# Nanobody edits against a helical face of a Fusibacter tautomerase

A glutamate stands out from one helix of the target, a charged side chain right beside a nonpolar patch of leucine, alanine and phenylalanine. The target is a 4-oxalocrotonate tautomerase domain-containing protein from Fusibacter, and the binder is a nanobody. All structures and outcomes here come from a structure prediction model, so real binding may differ.

Target sequence: MPHIIIKGASEEHVKEISKTLVKPMAEIIKCPEDHITIEYLPTVFYQNGVAGQGAYPFVSIQWFKRDETTCKQVSELFNAFFIQKKYAENAVIFTDLIPTYYFENGQHF

Starting nanobody, numbered sequentially rather than by an antibody scheme: QVQLVESGGGLVQAGGSLRLSCAASGFTELPILEAWYRQAPGKEREWVAAIIVINGSTKYADSVKGRFTISRDNAKNTVYLQMNSLKPEDTAVYYCYVLYDDEYWGQGTQVTVSA

A model of the two together, with the target as the first chain:
Amino acid sequence: MPHIIIKGASEEHVKEISKTLVKPMAEIIKCPEDHITIEYLPTVFYQNGVAGQGAYPFVSIQWFKRDETTCKQVSELFNAFFIQKKYAENAVIFTDLIPTYYFENGQHF
Amino acid sequence: QVQLVESGGGLVQAGGSLRLSCAASGFTELPILEAWYRQAPGKEREWVAAIIVINGSTKYADSVKGRFTISRDNAKNTVYLQMNSLKPEDTAVYYCYVLYDDEYWGQGTQVTVSA
């Protein structure tokens, strides 16, 4: 159940990610497409005390653990997208979910 | 206008080889990902191989790993599928897929592997 939160990219680009990256990502992860959730998180970045336009795409992925090869391939897919959109840098991070602490409708895995 | 032109399909005996090509045009930037899918009669379309264009990173379905190789020629904007050690179960229509600003699909090319 990958949960994906994106900061520092435009809402228009997050919308495009939800339309175009989910299929190839689901194939990389080996999960159903409808298990992948995409959230846009509008964020103000600060540098040296100044609210700036120095934002960069920061992708947080919470999922049940995958191997390093899968992490690399998912990060490469996002990197290819952001380079195409002319972002100078991006970051993708992965956080492993613990099944007994993940509850859907009051029941854990 | 984005155009994909597939070629290289045909009839081959088991154990033989084929090379599929997909020439792409109409892009002003590099695509994100290029892939091959296949569909056997009465089955759902399945992924076969993919390449991330900017760095050449590849991934394969388990059923073809070690036998098939995806590659691209950047100068010709063409993606290839080298298919070796072909089996009758590889018989399918093979589709070129390009992820750019939307999904683009080729018309398909028939591959038939006889026993």

That glutamate is the target's Glu76. At the start, the binder's CDR2 surrounds it, with Asn55 and Ser57 making hydrogen bonds and Ile52 lying alongside. CDR1 covers target Ala80 and Phe81, while CDR3 and the framework reach a second helix carrying target Thr20 and Glu27. Each mutant is made from the running best, initially this design, and compared with it.

## The nonpolar patch and the CDR3 rim

Ile52→Leu ranks lower than the starting design. Ile52 rests against target Glu76 and Leu77, and with leucine the model cannot place the binder reliably. The side chains are isomers, so shape may matter here beyond simple hydrophobicity.

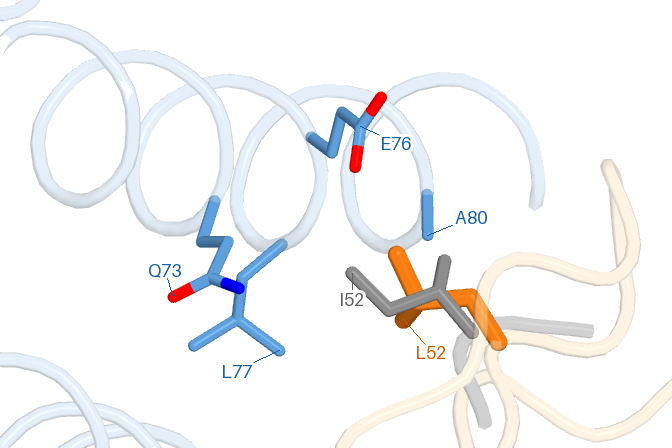
Ile52→Leu beside target Gln73, Glu76, Leu77 and Ala80, with the old side chain gray, the new one orange and target residues blue. Only one of the repeated predictions is pictured each time, with dashes for its possible hydrogen bonds; only those that persist from model to model count as bonds in the text.

Ile32→Arg, in CDR1, is predicted to be deleterious. Isoleucine covers target Ala80, Phe81 and Gln84, whereas the arginine mutant has no dependable binding mode. A long, charged side chain probably suits this largely nonpolar surface poorly.

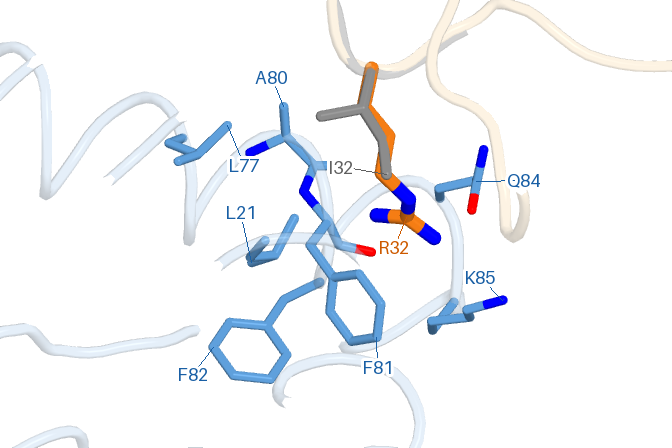
Ile32→Arg, laid onto the earlier pose, near target Leu77, Ala80, Phe81 and Gln84.

Asp101→Glu, in CDR3, comes out behind in the prediction. The aspartate only grazes target Glu16 and Thr20, yet lengthening it by one methylene leaves the pose uncertain. Such light contacts do not explain the loss.

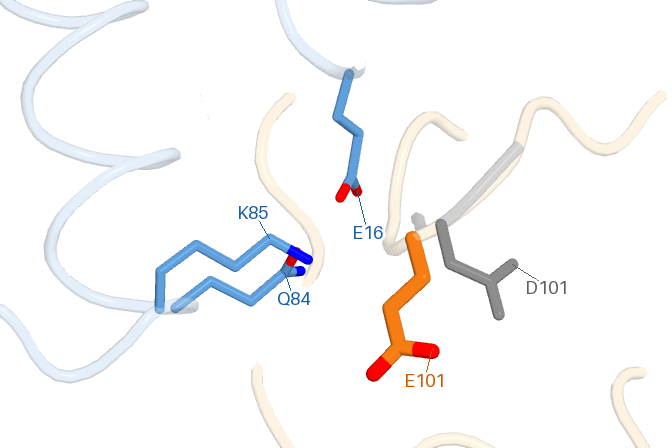
Asp101→Glu with target Glu16, Gln84 and Lys85.

Next door, Tyr100→Asp gives weaker predicted binding. Tyr100 hydrogen-bonds to target Gln84 through its backbone, which aspartate could in principle also do, but the mutant is not docked with confidence. The ring may help hold CDR3 in shape, or the added charge may be unwelcome.

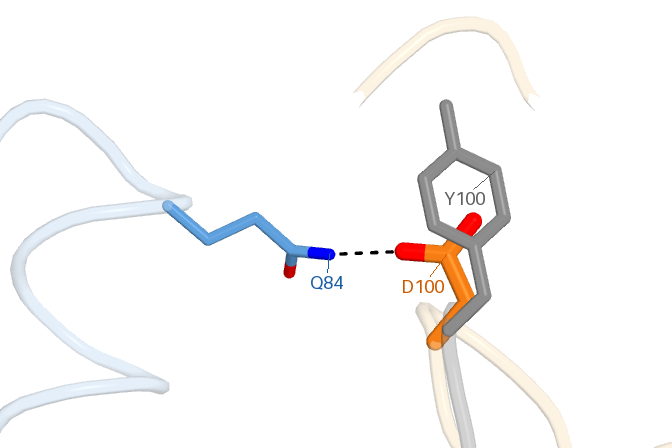
Tyr100→Asp beside target Gln84.

Ile32→His + Glu103→Gln ranks lower. The first edit puts a polar ring where isoleucine meets target Ala80 and Phe81, and the second neutralizes a CDR3 residue that brushes target Lys23. The resulting pose is unreliable, and either edit could be responsible. The starting design remains the running best.

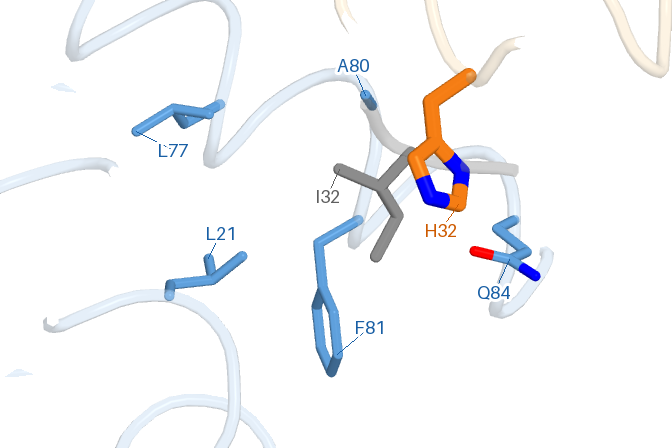
Ile32→His with target Leu21, Leu77, Ala80, Phe81 and Gln84.

## CDR2 around the target's Glu76

Val53→Pro + Ile54→Leu comes out ahead in the prediction and becomes the running best. Binder position 53 makes no lasting target contact with either residue, while Leu54 keeps the contact with target Ala80 and extends to Ile83. Leucine may cover more nonpolar surface, and proline may stiffen the loop, but their contributions cannot be separated.

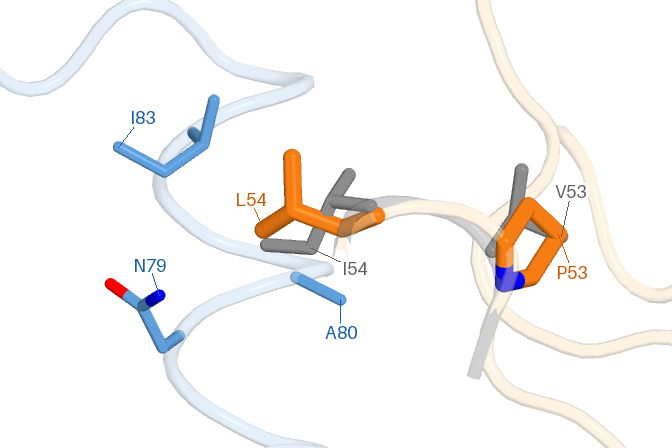
Val53→Pro + Ile54→Leu near target Asn79, Ala80 and Ile83.

Gly56→Asp is predicted to be neutral and is not carried forward. Neither residue engages the target consistently, which may be why the added charge makes little difference.

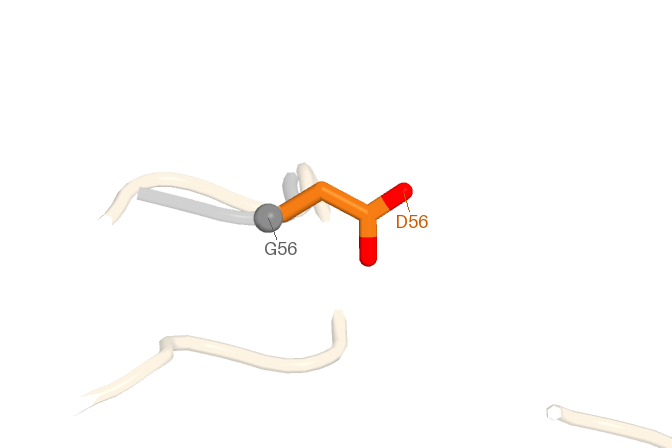
Gly56→Asp, with no target residue close enough to be drawn.

With Asn55→Ser, predicted binding is stronger, and the edit joins the running best. Serine keeps the hydrogen bond to target Glu76 and also nestles against that residue. Elsewhere, binder Ile52 regains contact with target Leu77, and the backbone of binder Thr58 bonds to target Gln73. Binder Lys59 trades its hydrogen bond to Gln73 for one to the backbone of target Ile28, while binder Leu30 loses its backbone bond to target Gln84. The shorter side chain plausibly lets CDR2 settle closer to the helix.

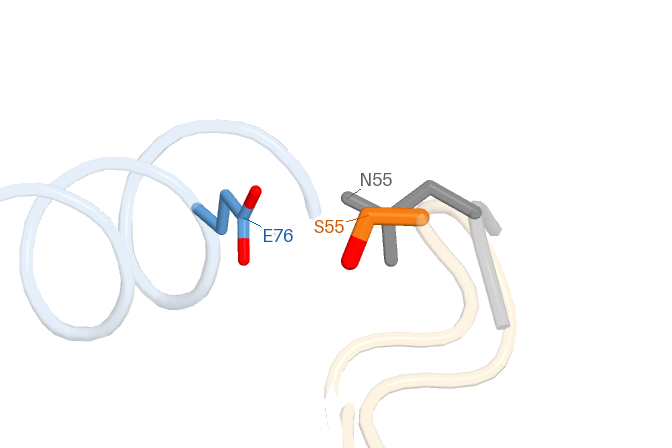
Asn55→Ser beside target Glu76.

Ser57→Asn ranks far lower. Asparagine still hydrogen-bonds to target Glu76 and now presses against both it and target Lys72. However, binder Leu54 loses target Ala80, and binder Tyr97 loses target Lys23. The extra bulk seems to be accommodated at the expense of packing elsewhere.

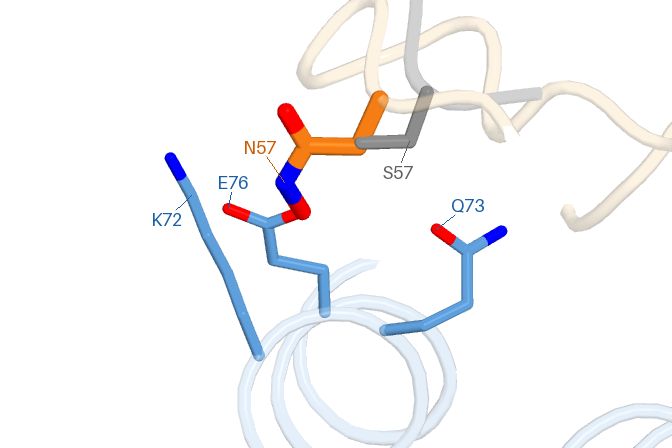
Ser57→Asn with target Lys72, Gln73 and Glu76.

Ile52→Gln is predicted to be strongly deleterious. The contacts with target Glu76 and Leu77 disappear, and the binder adopts a different pose, in which glutamine bonds to the backbone of target Ala55 and Glu89 and lies against target Tyr56 and Ala88. These new contacts are best read as a sign that a polar amide fails to support the original fit.

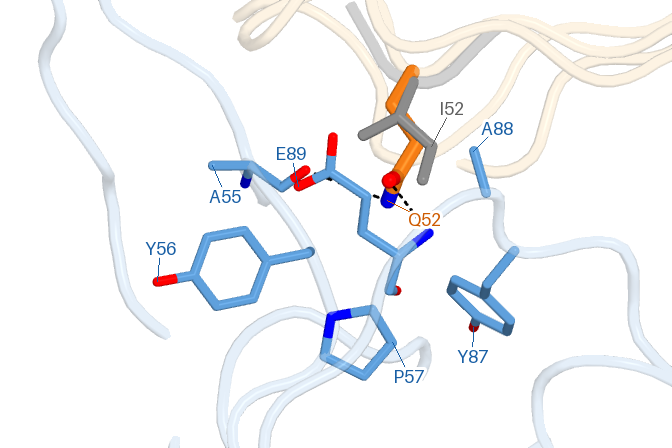
Ile52→Gln, with the old binder laid onto the new pose, near target Ala55, Tyr56, Ala88 and Glu89.

Leu33→Ile + Ser57→Asp comes out behind in the prediction. In CDR1, Ile33 touches target Pro24 and Leu77 just as leucine does. Asp57 forms a salt bridge with target Lys72, but replaces serine's hydrogen bond to target Glu76 with a negative charge close to that carboxylate. Binder Ile52 also loses target Leu77. Repulsion is a likely contributor, although the paired edits leave the cause open.

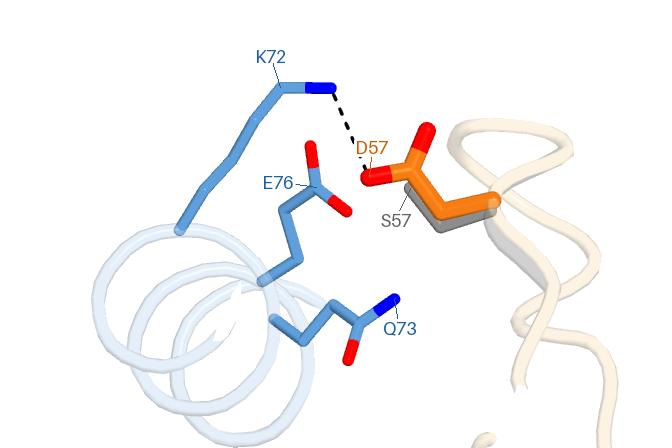
Ser57→Asp with target Lys72, Gln73 and Glu76.

Predicted binding is much weaker with Ile52→His. Where isoleucine fits against target Glu76 and Leu77, histidine yields no trustworthy complex. Taken with leucine and glutamine, this suggests that the position needs both nonpolar character and isoleucine's β-branched shape.

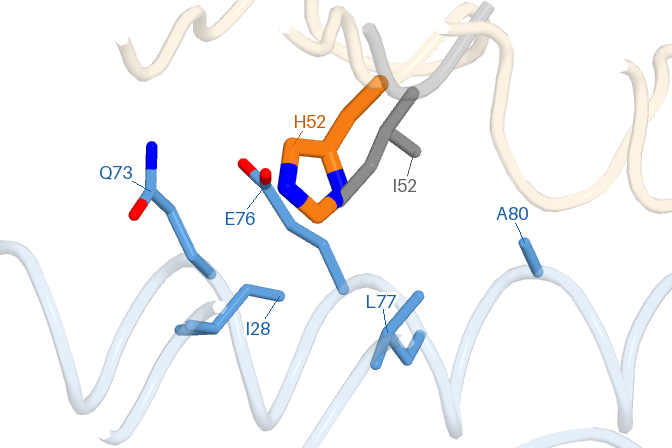
Ile52→His among target Ile28, Gln73, Glu76, Leu77 and Ala80.

Ser57→His falls far behind in the prediction. It replaces the hydroxyl that bonds to target Glu76 with a ring, and the binder's placement becomes uncertain. Every replacement tried here is larger than serine, so limited room is a reasonable inference.

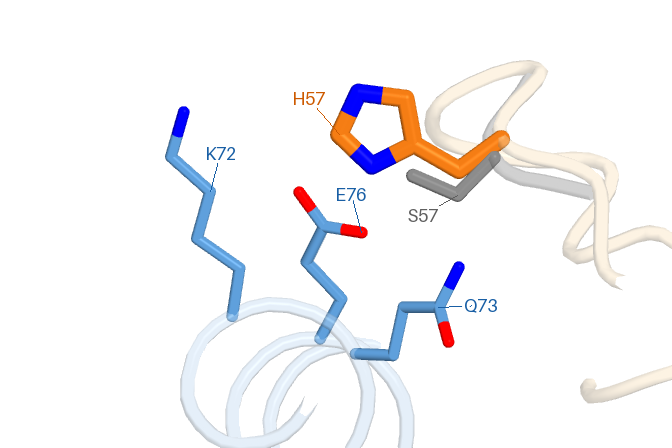
Ser57→His with target Lys72, Gln73 and Glu76.

## Across the two target helices

Leu99→Val, in CDR3, ranks far higher and is carried into the running best. Valine retains the contact with target Thr20, and the binder's framework Trp105 now rests on target Lys23. Trimming the side chain may let this flank approach the helix more closely, bringing the indole against the lysine.

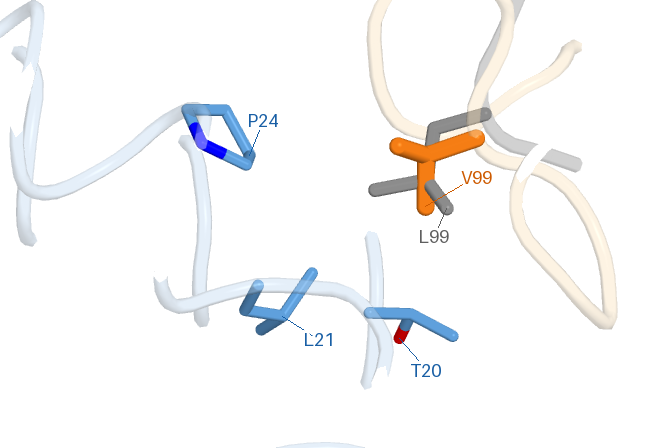
Leu99→Val near target Thr20, Leu21 and Pro24.

Thr58→Ile, in CDR2, ranks about level, so threonine stays. Both residues hydrogen-bond to target Gln73 through the backbone, which probably makes the side chain less important.

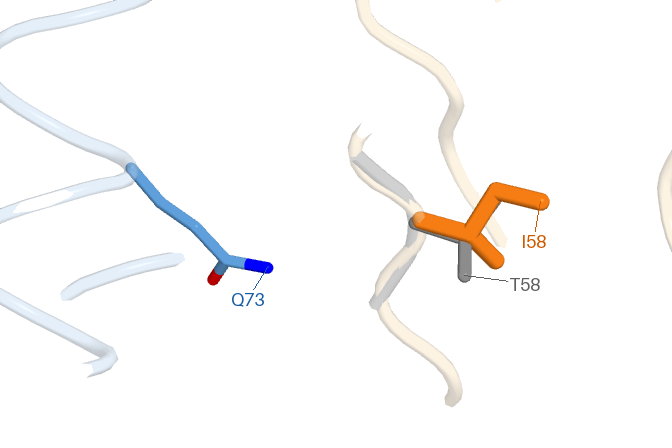
Thr58→Ile beside target Gln73.

Leu33→Tyr is predicted to be beneficial and gives a new running best. Like leucine, tyrosine spans target Pro24 and Leu77, one on each helix, while binder Ile52 shifts from Leu77 to target Gln73. Aromatic rings often stack well on proline, and the broader side chain may fill this space more fully.

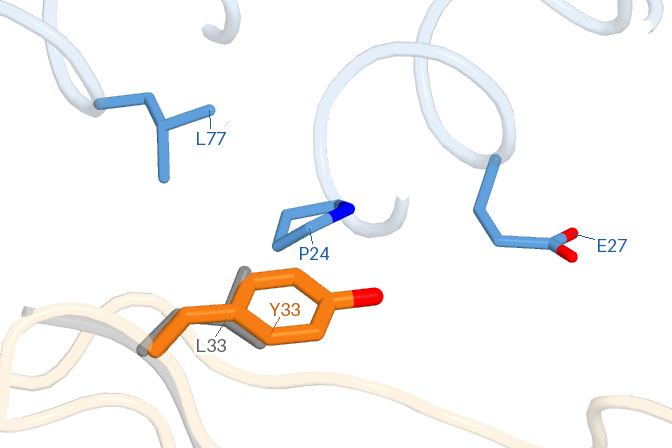
Leu33→Tyr with target Pro24, Glu27 and Leu77.

Tyr33→Met makes predicted binding much weaker. Methionine still reaches target Pro24 and Leu77, so the contact partners alone do not account for the drop. A flexible chain may be a poor substitute for a flat, rigid ring.

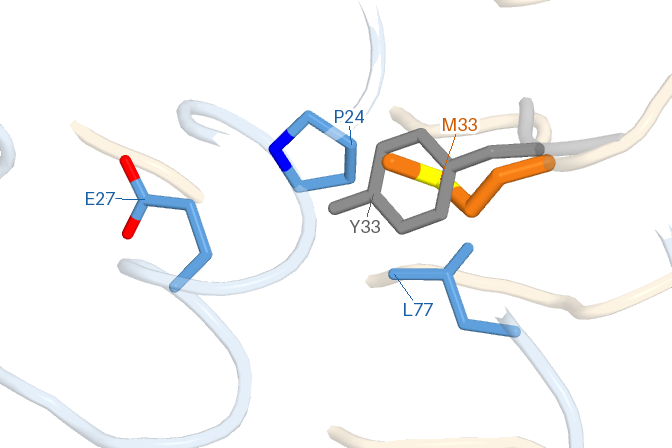
Tyr33→Met with target Pro24, Glu27 and Leu77.

Ile32→Leu comes out even in the prediction and is not kept. Leucine covers the same target residues, Ala80, Phe81 and Gln84. Unlike binder position 52, this one appears to accept either aliphatic shape.

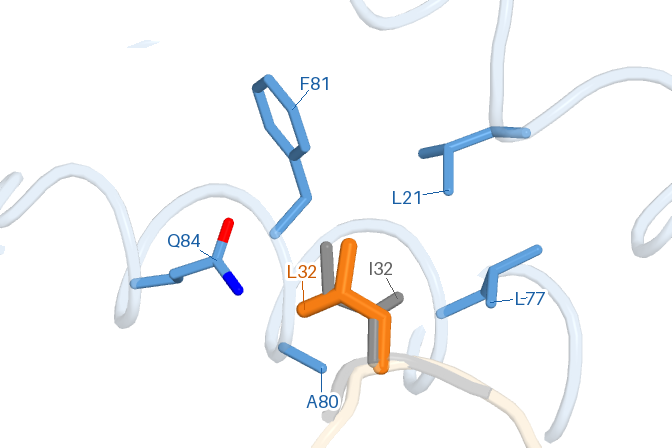
Ile32→Leu with target Leu21, Leu77, Ala80, Phe81 and Gln84.

Tyr33→His ranks far lower. Tyrosine's seat on target Pro24 and Leu77 gives way to a poorly defined complex. Aromaticity alone is apparently insufficient, perhaps because histidine is smaller and more polar.

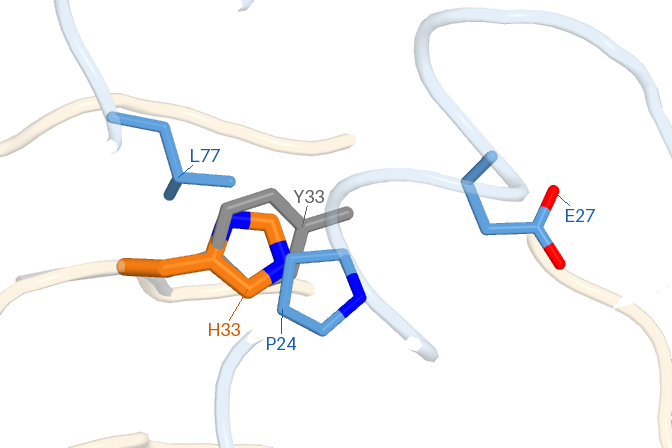
Tyr33→His, laid onto the earlier pose, near target Pro24, Glu27 and Leu77.

## The whole interface

The best design overall carries Leu33→Tyr + Val53→Pro + Ile54→Leu + Asn55→Ser + Leu99→Val. It ranks far higher than the start, and its interface is modelled with confidence.

Final sequence: QVQLVESGGGLVQAGGSLRLSCAASGFTELPIYEAWYRQAPGKEREWVAAIIPLSGSTKYADSVKGRFTISRDNAKNTVYLQMNSLKPEDTAVYYCYVVYDDEYWGQGTQVTVSA

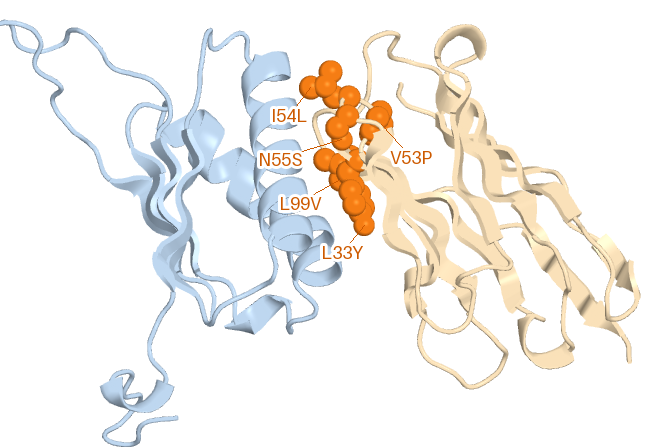
The final complex, with the target pale blue, the binder pale orange and side chains that differ from the start as orange spheres.

The predictions favor a binder that meets the target's Glu76 with small, neutral hydrogen-bond donors, Ser55 and Ser57, and covers the neighboring surface with well-fitted hydrophobic groups. These are Ile52 against target Gln73 and Glu76, isoleucine or leucine at binder position 32 over target Ala80 and Phe81, and Tyr33 between target Pro24 and Leu77. Binder Leu54, on target Ala80, is favored as a pair with Pro53. At target Thr20, the compact Val99 is preferred to leucine, with binder Tyr97 and Trp105 lying on target Lys23. Backbone hydrogen bonds from binder Thr58 and Tyr100 to target Gln73 and Gln84, respectively, complete the interface.

On the binder, the predictions argue against larger side chains at 57, probably including acidic ones, and against charged or polar residues at 32. They also disfavor leucine or polar residues at 52, methionine or histidine at 33, aspartate at 100 and glutamate at 101. Against this target, the modelled gains come with side chains that keep their existing partners while changing in size or shape.